The target is [ribosomal protein bS18]-alanine N-acetyltransferase from bacteria: MIIYREMVAFDLGAVQAMERAVYPDDAWSLAQFKEELAGVPRSRFYIVACEGQAIVGYAGIAITQDVADIHTLTVTPKYRRRGIGKELLRQIEGWAIEKGALSLMLEMRVENSEAEPLYEAAGYEAISERKHYYGTGVHAIIMKKMVHYEK

The starting nanobody, numbered sequentially along its chain, is: QVQLQESGGGLVQPGGSLRLSCAASGFIFSSIIMGWFRQAPGKEREFVAASTLSGGVTNYADSVKGRFTISTDNAKNTVYLQMNSLNSGDTAVYYCAAGASFWRNWTNPESYLYWGQGTQVTVSS

The two are predicted to dock like this:
Amino acid sequence: MIIYREMVAFDLGAVQAMERAVYPDDAWSLAQFKEELAGVPRSRFYIVACEGQAIVGYAGIAITQDVADIHTLTVTPKYRRRGIGKELLRQIEGWAIEKGALSLMLEMRVENSEAEPLYEAAGYEAISERKHYYGTGVHAIIMKKMVHYEK
Amino acid sequence: QVQLQESGGGLVQPGGSLRLSCAASGFIFSSIIMGWFRQAPGKEREFVAASTLSGGVTNYADSVKGRFTISTDNAKNTVYLQMNSLNSGDTAVYYCAAGASFWRNWTNPESYLYWGQGTQVTVSS
């Protein structure tokens, strides 16, 4: 049974350890996670997915005015393909919509394209790709989903 | 449209100081990181320093630690680079860059989507 709850500072040791395991070359630091939590609850929402005491996934989103940005969504490899990523996404989207977001956005590097099917299935569309100027390609895929309130 | 505008470059004697600034306009992300990179003629662009706009997280290249200080004015979307104890190895075009603070690996130029046109810093020989 997977439990979803708000991320708290006590979680950050375990979250950062998972971050290093999933992103061995470019993991967020503990300081970066602390910076992300500093905006909770006003402008940010961070959650963990747990099996028992073990954190198996996490996600976070921020809002500025009427645009929400998904900052991270990570599931440990052993727990993928069990709907955890979909549920994490649903909950952070729900928070942003409740906060008045008119659009939901994210950016991925090209190498991180394994996440793209999750977002496409959730109704996100790629809206641009950017190339870096100085001979090194920075290929970011920006995806966007519009929020429709008229019901 | 995001635009980055650097200023503060110039000619300085060895041991001297300069302060660079970079003002951002337009909105790109809910959470922004600003970075400084530099490029000497015939060299690859190299990381110098980066900071979140809040100033809560900073990173420096080893070659500038203790000599350069990055700071921010979040209300003005502006990042500063105070450069002290300059030497000839610091001569380069300095570029301001901006990206999302939630991207990983802030020392990699590929983590930055927007770049200024650069400002020349020359340390006289």

All structures and binding effects here, however plausible, are computed rather than measured.

Trial 1 is S30H+A100K. In CDR1, S30 touches target T64 and hydrogen-bonds to target D69, while A100 in CDR3 has no steady partner. The predictions say this pair probably improves binding. The pose shifts, H30 rests on T64, and K100 forms a salt bridge with D69, which may outweigh the lost hydrogen bonds. Both replacements are kept.

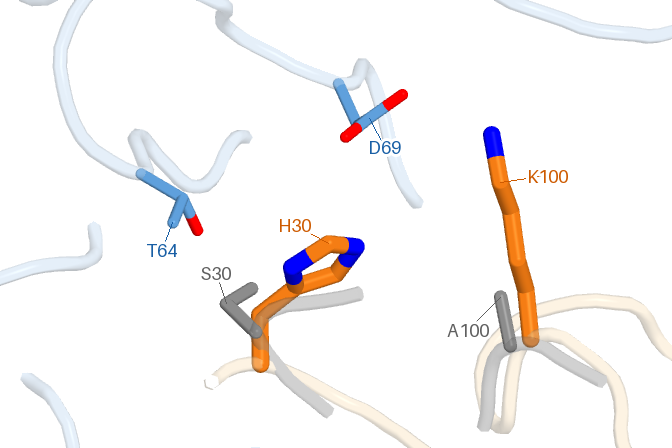
S30H+A100K near target T64 and D69, with the old binder overlaid on the new pose (old side chains gray, new orange, target blue). The close-ups each come from a single predicted structure, whose polar contacts are dashed; the text goes by what most predictions agree on, which may be fewer bonds.

Trial 2 is T52S+V57I+Y112R. In CDR2, T52 touches the target's helix at E35 and V57 at A31, Q32 and E35; Y112 in CDR3 grazes target R130. The predicted effect is unfavorable for binding. S52 nearly loses E35, I57 loses A31, and R112 still only grazes R130. Looser packing along the helix may be responsible, and the replacements are dropped.

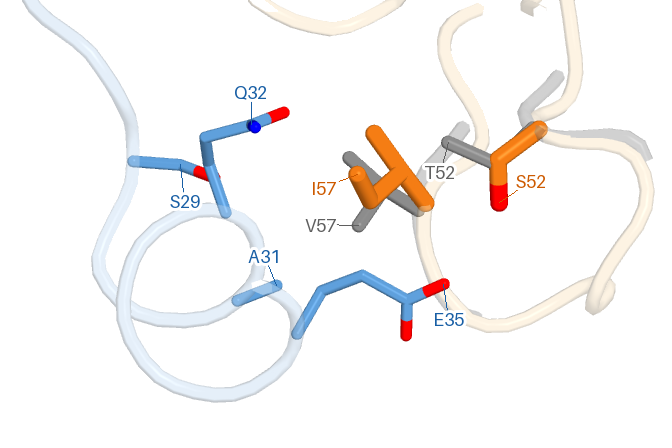
T52S+V57I near target A31, Q32 and E35.

Trial 3, T52E+V57I+W106L, changes the same CDR2 pair along with CDR3's W106, which lies against target Q32. Given these replacements, binding is expected to fall far short of the best design so far. No reliable pose emerges, perhaps because a glutamate at 52 repels target E35.

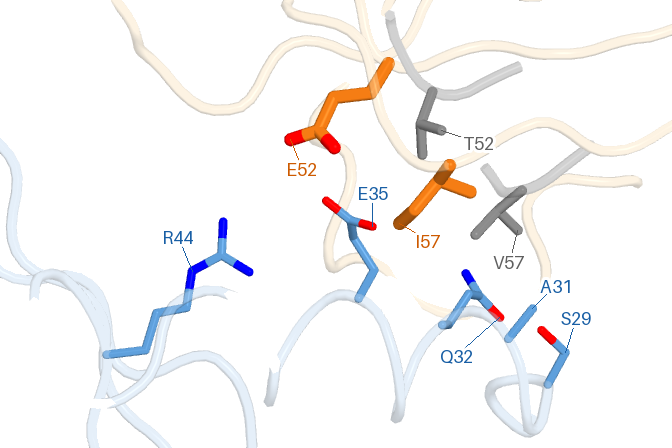
T52E+V57I near target Q32, E35 and R44.

Trial 4 is G56Y+W103N+L113E. G56 in CDR2 skims target A31 and E35. In CDR3, W103 touches target E107, R130, Y133 and I142, and L113 brushes R130. This set probably impairs binding greatly, according to the prediction. The binder cannot be placed with confidence, so contacts cannot identify the cause.

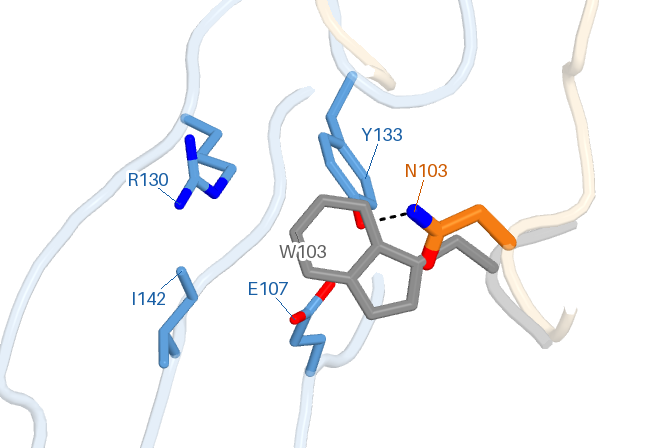
W103N near target E107, R130, Y133 and I142.

Trial 5 is F102Y+W103A+S111T, all in CDR3. F102 sits against target W28, D69 and H71, W103 holds the patch just described, and S111 touches target Y133. The computed effect is favorable for binding. Y102 and T111 retain their positions' contacts, A103 touches little, and binder K100 gains a salt bridge to target E107. Removing the bulky indole may let the lysine reach that acid. All three carry forward.

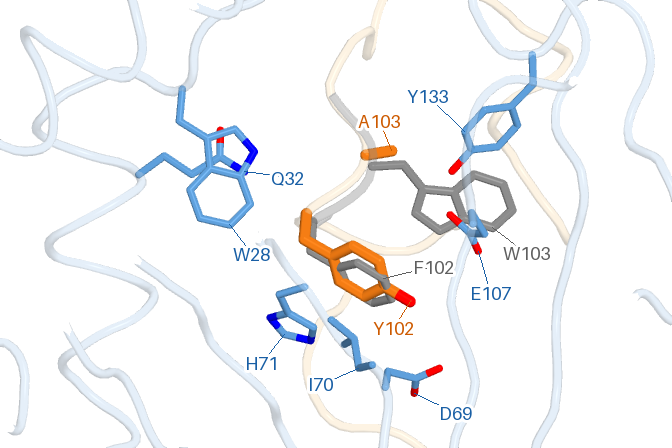
F102Y+W103A near target W28, H71, E107 and Y133.

Trial 6 is F29Y+Y102R+R104I. F29 in CDR1 touches target T64, and Y102 lies against target W28, D69 and H71. R104 in CDR3 pairs with target E19, rests on target Y23, D26 and W28, and hydrogen-bonds to target T72. The variant is expected to bind far less well than the best design so far. It has no dependable pose, plausibly because an aromatic anchor and a salt bridge disappear together.

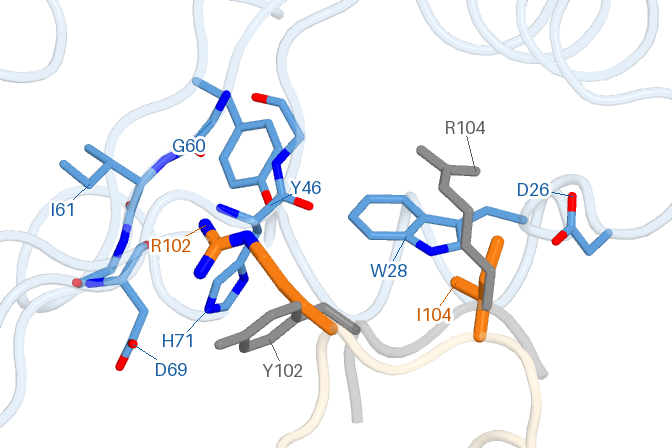
Y102R+R104I overlaid on the earlier pose, near target D26, W28, H71 and T72.

Trial 7 is I28D+F29L+A103E. In CDR1, I28 grazes target T64 and F29 rests against it; A103 skims target W28, Q32 and Y133. Modelling suggests the set probably impairs binding. D28 now touches T64, while L29 lets go. E103 hydrogen-bonds to Y133 but sits near target E107, which loses its bridge to binder K100. Repulsion between the acids is a likely cost.

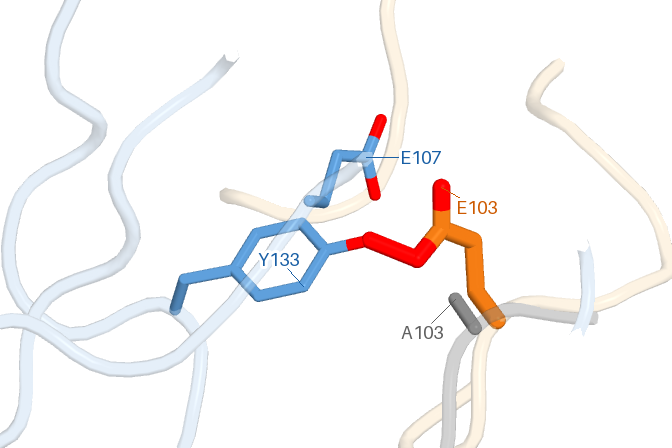
A103E near target E107 and Y133.

Trial 8 is K100N+W106G+T111V. K100 bridges target D69 and E107, W106 brushes target Q32, and T111 touches target Y133. The predicted effect on binding is strongly unfavorable. N100 offers only a hydrogen bond to E107, G106 has no steady partner, and V111 leaves Y133, which meets binder framework residue R45 in a shifted pose. Losing the positive charge beside two acids likely contributes.

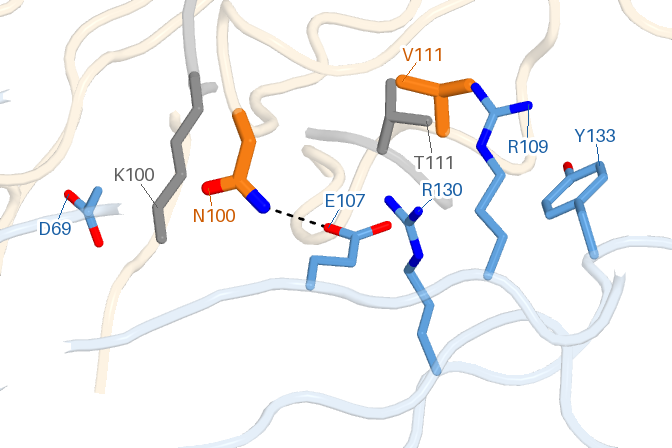
K100N+T111V near target D69, E107 and Y133.

Trial 9 is H30S+E110G+L113D. H30 contacts target T64, E110 in CDR3 lies against target H132, and L113 grazes target R130. Given these replacements, the variant is expected to surpass the best design so far in binding. S30 hydrogen-bonds to T64, G110 makes a backbone hydrogen bond with R130, and D113 forms a salt bridge to it. Binder Y102 also gains a hydrogen bond to target E107. Giving the arginine a charged partner plausibly helps, and all three stay.

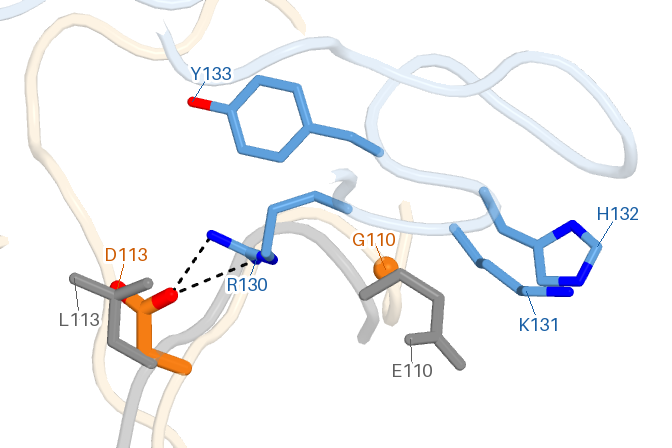
E110G+L113D near target R130 and H132.

Trial 10 is S30Y+S54V+Y102W. S30 hydrogen-bonds to target T64, S54 in CDR2 to target E35, and Y102 to target E107 while touching target W28 and H71. By the computed result, this probably improves binding. Y30 leans on T64, and V54 loses contact as binder T52 gains a hydrogen bond to E35. W102 keeps the tyrosine's partners and adds target D69, so the indole may fill the site better while still donating a hydrogen bond. The set is kept.

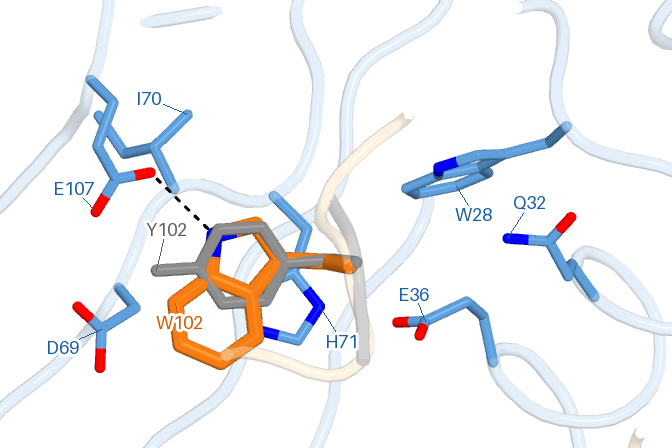
Y102W near target W28, D69, H71 and E107.

Trial 11 is T52F+N108H+T111D. T52 hydrogen-bonds to target E35. In CDR3, N108 bonds to the target backbone at H132 and Y133, and T111 at Y133. The modelled effect is highly unfavorable for binding. The pose shifts, F52 touches target Q32 and E35 without a hydrogen bond, and H108 disengages. D111 pairs with target R109 and bonds to target H139, but approaches the target's acidic E107. These new contacts apparently cannot replace the old hydrogen bonds.

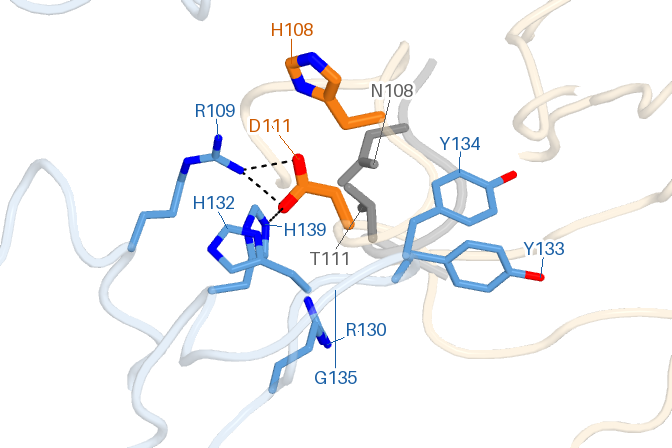
N108H+T111D near target R109, H132, Y133 and H139.

Trial 12, K100A+W102F+A103W, restores three starting residues. K100 pairs with target E107, W102 hydrogen-bonds to that acid from its site beside target W28, and A103 touches little. Given this reversion, binding is expected to fall far below that of the best design so far. The pose is uncertain, but neither alanine nor phenylalanine has a side chain able to bond with E107, which may explain the loss.

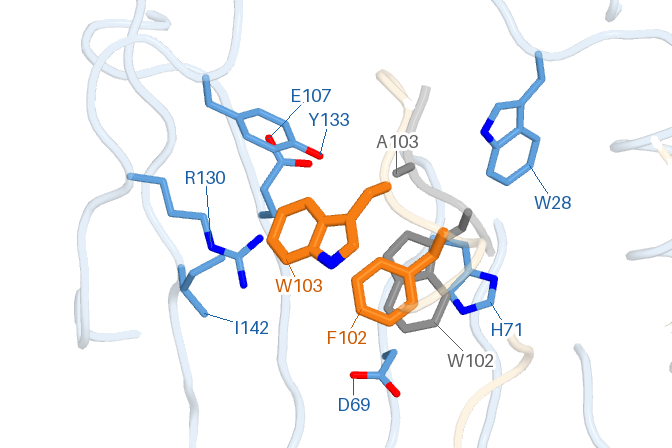
W102F+A103W near target W28, H71, E107 and Y133.

Trial 13 is Y30S+A103S+T111S. Y30 rests on target T64, A103 skims target W28, Q32 and Y133, and T111 bonds to the backbone of Y133. The prediction is that these replacements probably impair binding severely. S30 hydrogen-bonds to T64, S103 still touches little, S111 rests on Y133, and binder W102 loses its bond to target E107. Such modest changes do not readily explain so large a drop.

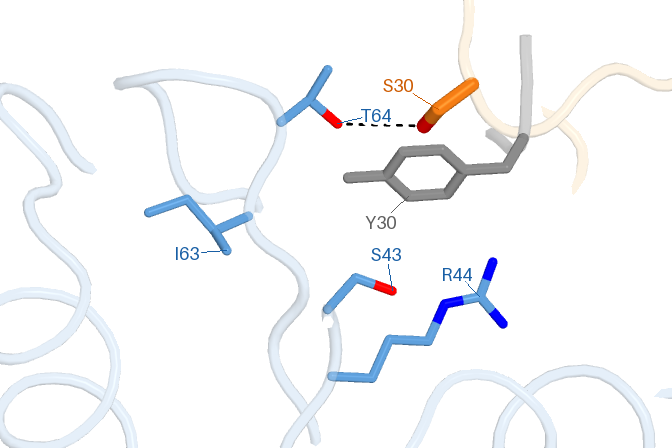
Y30S near target R44 and T64.

Trial 14 is A103L+R104V+N108I. A103 makes only glancing contacts, R104 engages target E19, Y23, D26 and T72, and N108 holds the backbone of target H132 and Y133. The computed effect on binding is very unfavorable. No trustworthy pose appears, likely because aliphatic side chains can supply neither the salt bridge nor the hydrogen bonds.

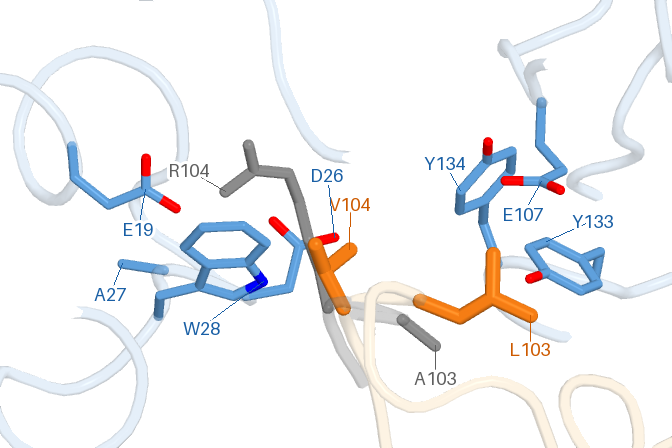
A103L+R104V overlaid on the earlier pose, near target E19, D26, W28 and Y133.

Trial 15 is V57T+R104P+G110R. V57 touches target A31 and E35, R104 reaches target E19 and T72, and G110 makes a backbone bond with target R130. With this set, the variant is expected to trail the best design so far in binding by a wide margin. T57 adds a hydrogen bond to E35, and R110 adds contact with target H132. P104 touches target D26, Y133 and Y134 but loses E19 and T72, again suggesting that the long, charged arginine matters.

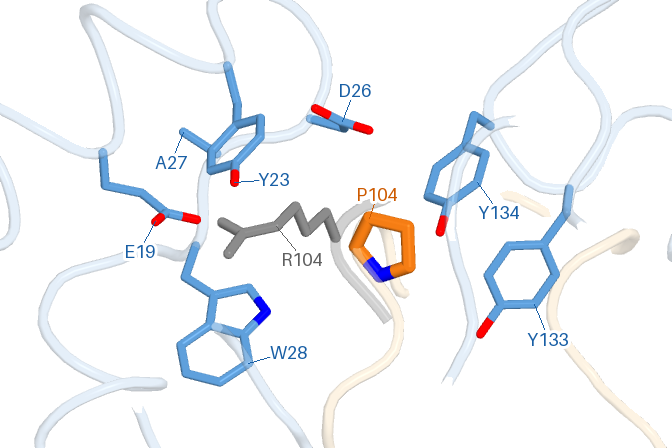
R104P near target E19, D26, Y133 and Y134.

Trial 16 is Y30S+N108S. Y30 lies against target T64, and N108 bonds to the backbone of target H132 and Y133. The pair probably makes little difference to predicted binding. S30 only grazes the target, S108 keeps the H132 bond, and binder N105 gains a bond to the backbone of target Y134, perhaps compensating. This also suggests that Y30S alone does not explain trial 13. Neither replacement is kept.

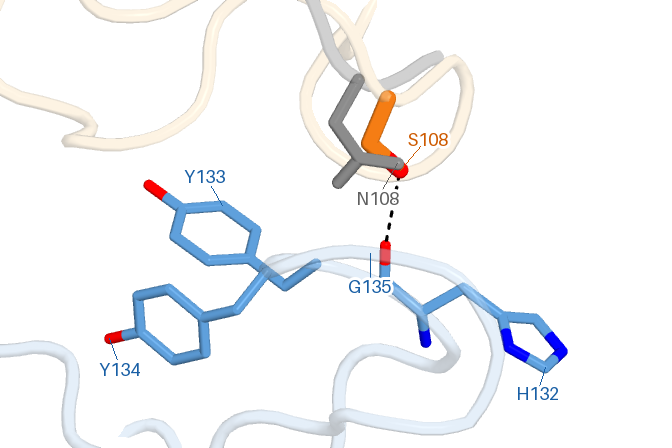
N108S near target H132, Y133 and Y134.

The best design overall comes from trial 10 and carries S30Y+S54V+A100K+F102W+W103A+E110G+S111T+L113D. It is predicted to bind far better than the start, with a confidently modelled interface: QVQLQESGGGLVQPGGSLRLSCAASGFIFYSIIMGWFRQAPGKEREFVAASTLVGGVTNYADSVKGRFTISTDNAKNTVYLQMNSLNSGDTAVYYCAAGKSWARNWTNPGTYDYWGQGTQVTVSS

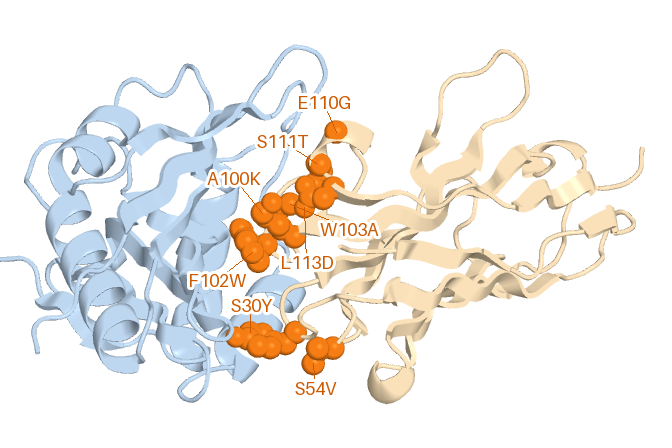
The final complex, with the target pale blue, the binder pale orange and side chains differing from the start as orange spheres.

Against this target, the predictions favor a CDR3 that matches local charges: lysine at 100 for target E107, arginine at 104 for target E19, and aspartate at 113 for target R130. They favor an aromatic hydrogen-bond donor at 102, against target W28, D69 and H71, with a small alanine at 103. Polar side chains at 108 and 111 hold the backbone of the target's H132–Y133 loop. Threonine at 52 and valine at 57 support the interface at target E35, while binder position 30 appears more tolerant.

The predictions argue against removing the positive charges at 100 and 104, placing acids beside target E35 or E107, and trading hydrogen-bonding side chains at 52 and 108 for bulky or greasy ones. Because every trial combines replacements, each of these preferences remains an inference.